Target, urease from Bradyrhizobium: MDRNPSPGSHLTMRSDLSHNKGRGEVRSSNKMQLNLASATNDVTAMALQLRPNCEYCDKDLPPTSTEARICSYECTFCADCVETKLHNVCPNCGGGFAPRPIRPAHEWRPGACVGRQLPSDKRVHLKYSLEDIAAHSARIRDIPAQER

Starting binder: NLIKEDLENYLTNKLARLLKENKEEEFLEEVEEYPDLSKELLEEIKKVLEKAMEEKKKYGGKPPSKEELKKDFKEMLDRYNRAKEEEEKSQ

A model of the two together, with the target as the first chain:
Amino acid sequence: MDRNPSPGSHLTMRSDLSHNKGRGEVRSSNKMQLNLASATNDVTAMALQLRPNCEYCDKDLPPTSTEARICSYECTFCADCVETKLHNVCPNCGGGFAPRPIRPAHEWRPGACVGRQLPSDKRVHLKYSLEDIAAHSARIRDIPAQER
Amino acid sequence: NLIKEDLENYLTNKLARLLKENKEEEFLEEVEEYPDLSKELLEEIKKVLEKAMEEKKKYGGKPPSKEELKKDFKEMLDRYNRAKEEEEKSQ
Repeated sequence: MDRNPSPGSHLTMRSDLSHNKGRGEVRSSNKMQLNLASATNDVTAMALQLRPNCEYCDKDLPPTSTEARICSYECTFCADCVETKLHNVCPNCGGGFAPRPIRPAHEWRPGACVGRQLPSDKRVHLKYSLEDIAAHSARIRDIPAQER
Repeated sequence: NLIKEDLENYLTNKLARLLKENKEEEFLEEVEEYPDLSKELLEEIKKVLEKAMEEKKKYGGKPPSKEELKKDFKEMLDRYNRAKEEEEKSQ
């Protein structure tokens, strides 16, 4: 199972993480454990992508930032841009934003922390003109999020 | 003017990061992705980059402050916009 792409598009592949489960053999834990250890990072292959920057102003948004906001497709902007430029309308999908959760540095449960599921280093930038973004936001901002 | 402030902030944030990371050679390539920049404006942006690189070199690798970069971009954008307004009035 190969889930390595993290594009700015909606092409994120999501397949069944338990490939060895489909072998038809019940509970051969030794073979499954060996296969999993060599093949992939299987703990949270679909973990939220912690992107490094605001797409609008290019401000840094490290994993510990409380200013990061994300849309349902994980597009990432700072709180100031969301409020004052985008008016809670994602320029890529039209959806609203929520505060990005902070991935803990401490491993409270085995296998889950920012040191195990690393942040993205892929910076994403604006795709649309500022005039287009403003018009897009103006068209959508007054529609309740659940009706968009 | 909101659009000018947006470009000013974008340029400032990007150049400050790249100077700190010693990756200033990537600045113009990344800025070319910003929408609707004229070739003339890109040349003015390049001048601010060159000034900042020279200042960094002059001070032993210490980049100009983010506040100083913002001031330089603001002054450049103000001059650029005034020149374009005068050119358009004379046509």

All structures and binding outcomes here were computed, not measured.

## Mutant 1

N9→A + P35→L + M53→K altered the binder's N9, which grazed target C57, loop residue P35, which lay against target Y128 and S129, and M53, which had no stable contact. Predicted affinity was compromised. The mutant could not be placed reliably on the target, and no single mutation could be blamed.

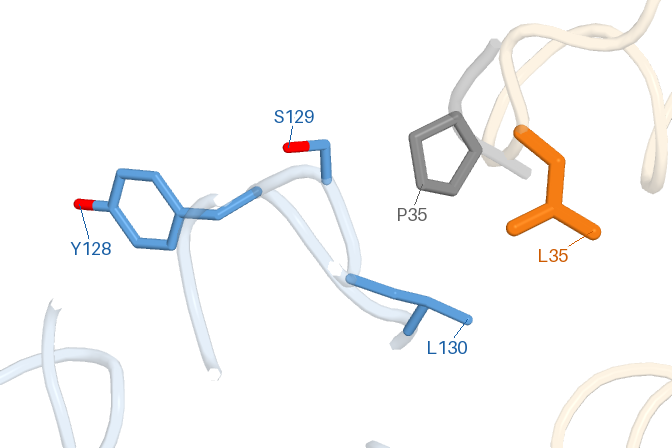
P35→L near target Y128, S129 and L130, with the old side chain gray, the new one orange and target residues blue. Only one of the repeated predictions is pictured each time, with dashes for its possible hydrogen bonds; some don't hold up in repeat predictions, and the text doesn't count them.

## Mutant 2

E30→T removed a helix 2 carboxylate near the like-charged target D58. The predicted outcome was a decline in binding, with an uncertain pose. Relieving repulsion might have been expected to help, so the contacts did not explain this.

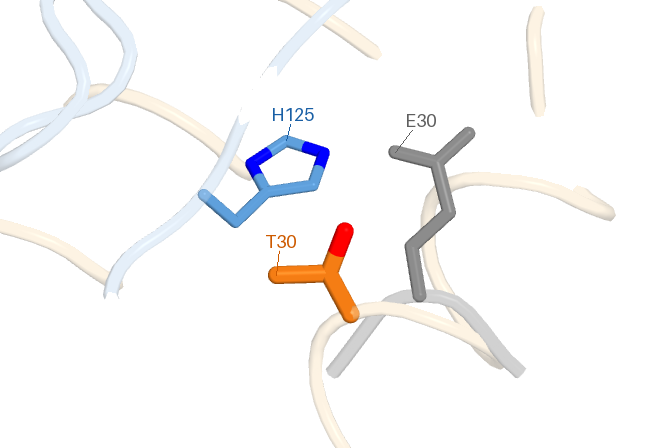
E30→T overlaid on the template's pose, near target H125.

## Mutant 3

D6→E + R17→N changed two helix 1 residues. D6 hydrogen-bonded to target Y56, touched L130 and formed a salt bridge with K85, while R17 bridged to target D58 beside R123. The computed consequence was weakened binding, with no dependable pose. Glutamate's extra length or asparagine's lack of charge may have disrupted these pairings.

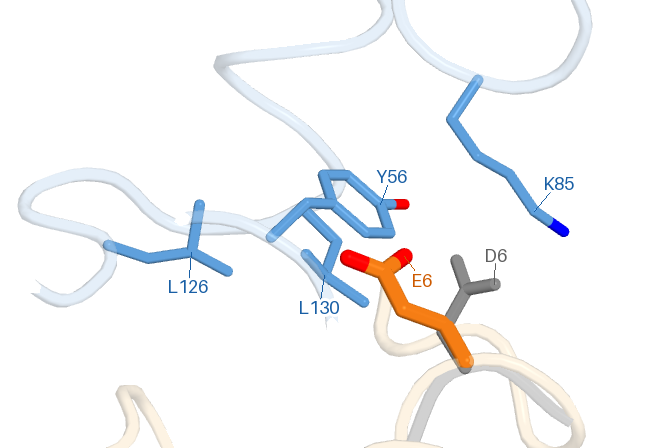
D6→E overlaid on the template's pose, among target Y56, K85, L126 and L130.

## Mutant 4

I3→M + K39→P replaced I3, which rested on target L130, and K39, a helix 3 residue without lasting contacts. Per the model, the pair probably enhanced recognition of the target, and it became the template. M3 still met L130, and P39 stayed off the interface. Flexible methionine may have fitted the leucine better, or proline may have steadied the start of its helix.

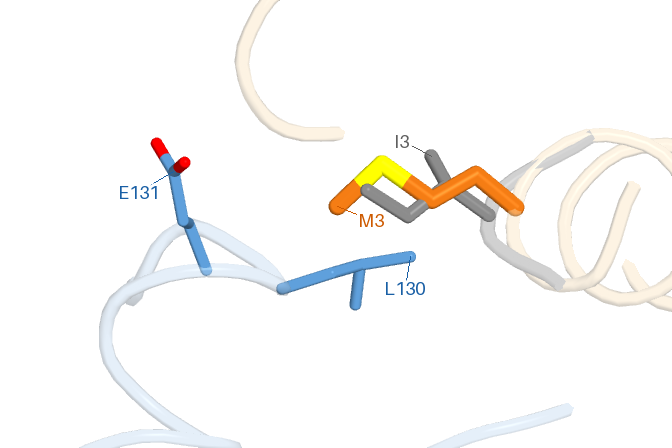
I3→M beside target L130 and E131.

## Mutant 5

N13→M + P35→L replaced N13, which hydrogen-bonded to the target's C57 backbone and touched K59, and P35, still against target Y128 and S129. With these mutations, the target was predicted to be held far more weakly. No reliable pose emerged. Methionine's side chain could not supply that hydrogen bond, and leucine may have loosened a loop that proline kept rigid.

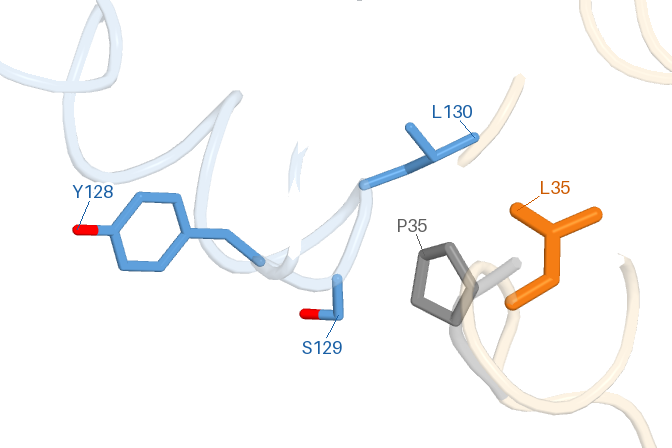
P35→L near target Y128, S129 and L130.

## Mutant 6

Y10→N shrank a helix 1 side chain that leaned on target D58. The modelled complex was likely tighter than the template's, and the mutation was carried forward. N10 touched target C57 and hydrogen-bonded to the Y56 backbone, a plausible source of the gain. Binder E30, P35 and D36 also reached target H125, K127 and S129 respectively, while D6 lost target L130.

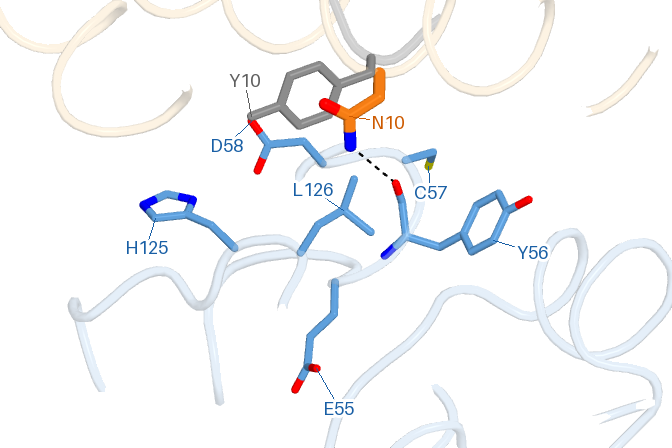
Y10→N near target Y56, C57 and D58.

## Mutant 7

N10→Y + Y34→H + D36→N reversed the last mutation, giving up its backbone hydrogen bond, and changed two loop residues: Y34, against target H125 and L126, and D36, against S129. Predicted affinity improved, making this the template.

Y10 contacted target C57 and D58, and H34 met L126 and L130. N36 lay along S129 and L130 and hydrogen-bonded to both the L130 backbone and E131. Binder L7 gained target L130 and N13 gained K59, while P35 lost K127. A neutral amide probably suited acidic E131 better than aspartate did. Since tyrosine had done worse at position 10 before, the loop mutations likely drove the gain.

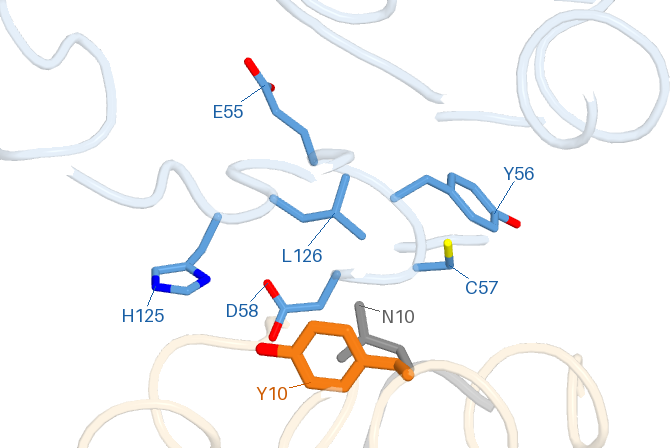
N10→Y near target Y56, C57 and D58.

## Mutant 8

N9→K + N13→Q + K14→H + P35→I changed N9 and N13, both at target C57, K14, salt-bridged to target D58, and P35, against target L126, Y128 and S129. The predicted outcome was a steep decline, and the pose was unresolved. Glutamine may have overshot the C57 backbone, and mostly neutral histidine was a poor stand-in for lysine, but neither was tested alone.

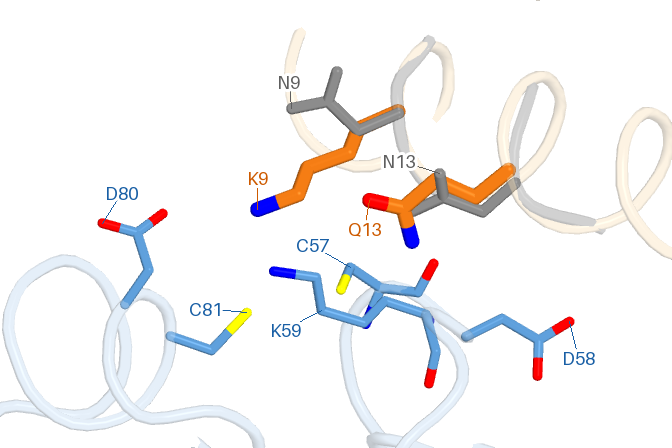
N13→Q and N9→K overlaid on the template's pose, near target C57, D58, K59 and D80.

## Mutant 9

L2→S + E32→K changed residues in helices 1 and 2 that had no persistent target contact. The computed consequence was strengthened binding, and both were kept. Neither new residue engaged the target. Binder P35 regained target K127, while N13 lost K59 and H34 lost L126, shifts that offered no clear explanation.

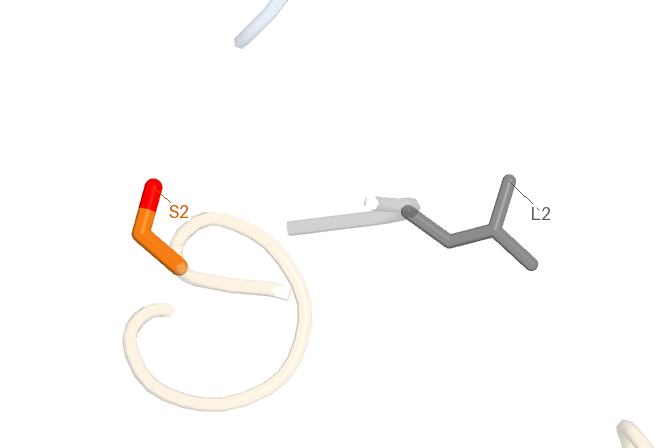
L2→S with the old binder overlaid on the new pose and no target residue near enough to draw.

## Mutant 10

P35→I + M53→K replaced the proline, now lying along target L126 through S129, and the noncontacting M53 in helix 3. Per the model, this probably impaired recognition severely, leaving no trustworthy pose. Isoleucine was also hydrophobic, so proline's ring shape may have been what mattered, though K53 could also have disturbed the fold.

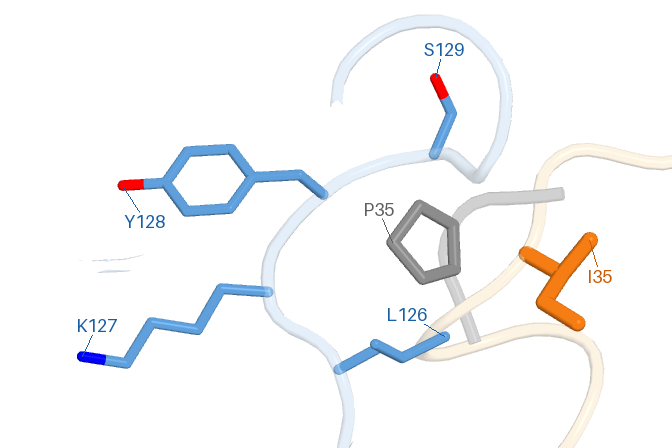
P35→I along target L126, K127, Y128 and S129.

## Mutant 11

E30→N again removed the binder's negative charge near target D58. The target was expected to be held more weakly. N30 made no lasting contact. Threonine and asparagine both favor helices less than glutamate, so the two losses may have reflected a less stable helix 2.

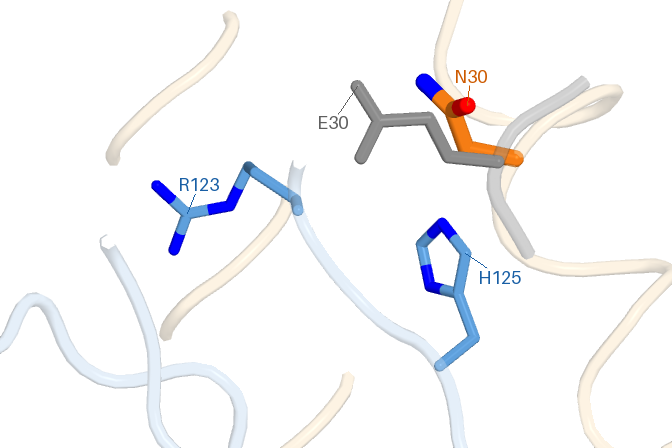
E30→N near target R123 and H125.

## Mutant 12

N9→K + L11→F + L37→V + K71→R changed N9, which only brushed target C57, and three residues without stable contacts. The modelled complex was likely tighter than the template's, and all four were carried forward. K9 rested on C57 and formed a salt bridge with target D80, and binder N13 gained target D58. The other three stayed off the interface. Lysine's reach and charge offered the simplest explanation, suggesting that mutant 8 had suffered from its other mutations.

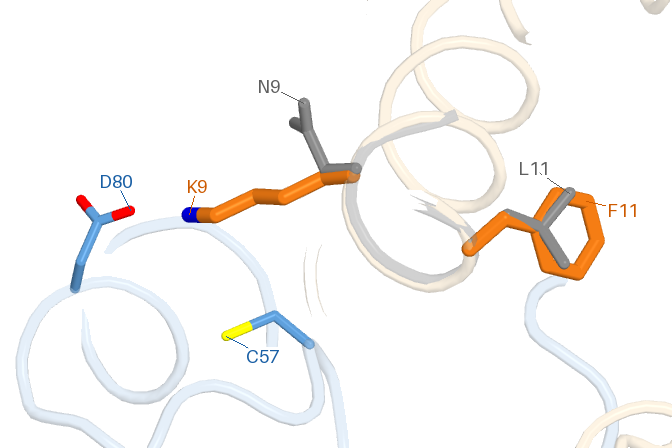
N9→K and L11→F, with target C57 and D80.

## Mutant 13

K9→R + P35→R + N36→Y replaced the binder's partner for target D80, the proline along target L126 through S129, and the asparagine bonded to target L130 and E131. Predicted affinity was badly compromised, and the binder's placement was uncertain. Arginine kept the charge at position 9, so the bulky loop substitutions seemed the likelier cause.

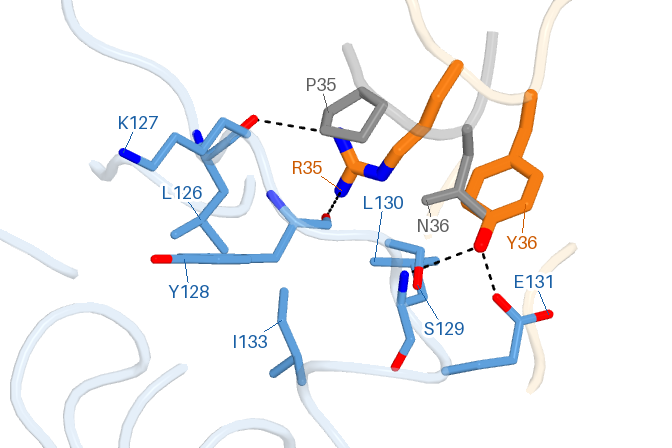
P35→R and N36→Y beside the target stretch from L126 to E131.

## Mutant 14

D6→N + Y10→S + R17→L + E33→Y changed D6 and R17, salt-bridged to target K85 and D58, along with Y10, against target C57 and D58, and E33, against target H125. The predicted outcome was a sharp decline, without a credible pose. Neutralizing both salt-bridging residues probably hurt, as may the loss of the ring at position 10.

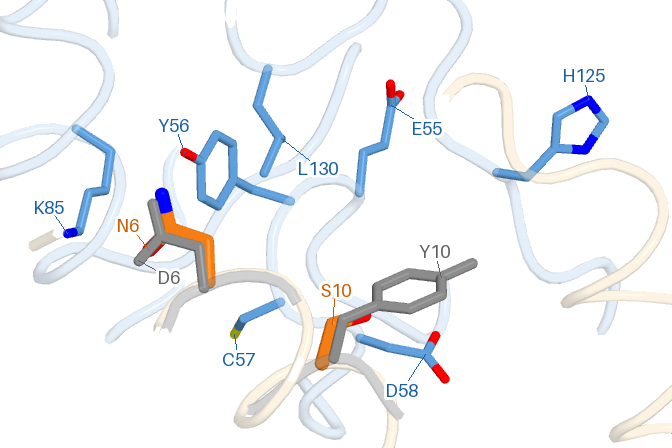
D6→N and Y10→S overlaid on the template's pose, near target Y56, C57, D58 and K85.

## Mutant 15

S2→L + N36→G replaced S2, which by now hydrogen-bonded to target K85, and N36, with its bonds to target L130 and E131. The computed consequence was greatly weakened binding. Neither new residue held a target contact, and binder M3 lost target E131, though D6 regained L130. Leucine had been tolerated in earlier templates, which pointed to the missing N36 amide as the larger cost.

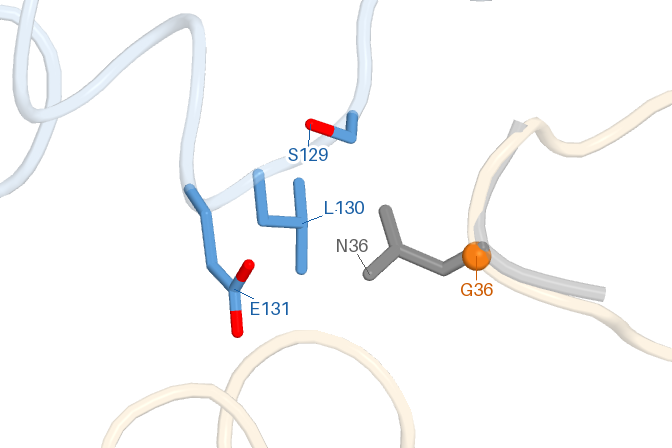
N36→G beside target S129, L130 and E131.

## Mutant 16

L7→K + K14→M + R17→A + N36→K changed L7 and N36, both against target L130, and K14 and R17, both bridged to target D58. Per the model, recognition was probably much impaired, and no pose could be trusted. Stripping D58 of its positive partners and crowding hydrophobic L130 with lysines were both plausible causes.

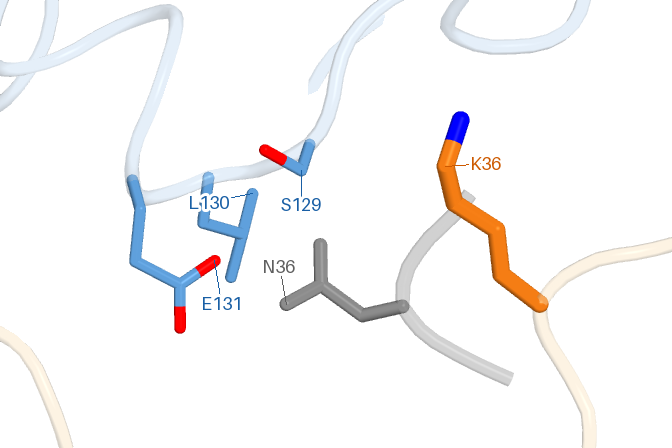
N36→K overlaid on the template's pose, beside target S129, L130 and E131.

## Mutant 17

E5→K + K9→N + L49→Y changed two residues without steady contacts and reverted K9, which bridged to target D80. The target was predicted to be held more weakly. K5 and Y49 stayed off the interface, N9 only skimmed target C57, and binder N13 lost target D58. This mirrored mutant 12 and supported a role for the salt bridge, without isolating it.

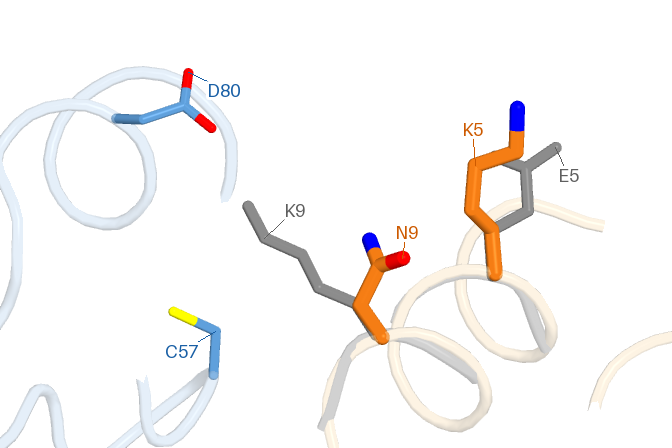
K9→N and E5→K, with target C57 and D80.

## What the predictions favored

Mutant 12 was the best design, predicted to bind far better than the start and with a confidently modelled interface. It carried L2→S + I3→M + N9→K + L11→F + E32→K + Y34→H + D36→N + L37→V + K39→P + K71→R.

Final binder: NSMKEDLEKYFTNKLARLLKENKEEEFLEEVKEHPNVSPELLEEIKKVLEKAMEEKKKYGGKPPSKEELKRDFKEMLDRYNRAKEEEEKSQ

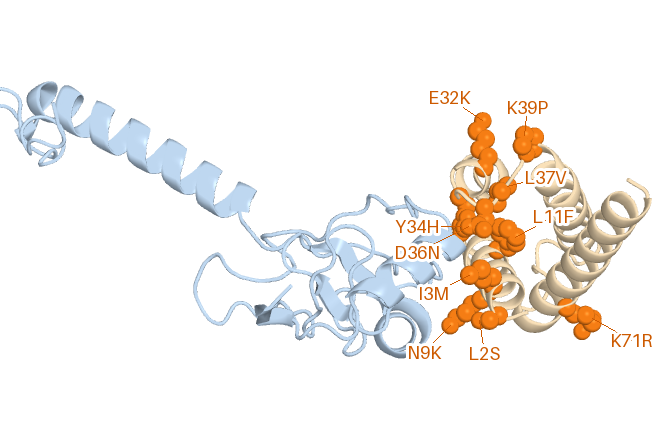
The final complex, with the target pale blue, the binder pale orange and side chains that differ from the start as orange spheres.

On binder helix 1, the predictions favored complementary charges: aspartate at 6 for target K85, lysine at 9 for D80, and positive residues at 14 and 17 for D58, despite nearby R123. N13 supplied a short amide for the target's C57 backbone, while position 10 accommodated tyrosine or asparagine. Hydrophobic M3 and L7 covered target L130.

In the binder's loop, they favored proline at 35 along target L126 through S129, and a small, neutral hydrogen-bonding side chain at 36 for the L130 backbone and E131. Changes to avoid were replacing P35, putting glycine or a large residue at 36, and removing the helix 1 salt bridges, although these were only tested alongside other mutations. Glutamate at 30 was also worth keeping, since both single replacements lowered predicted binding despite its closeness to target D58.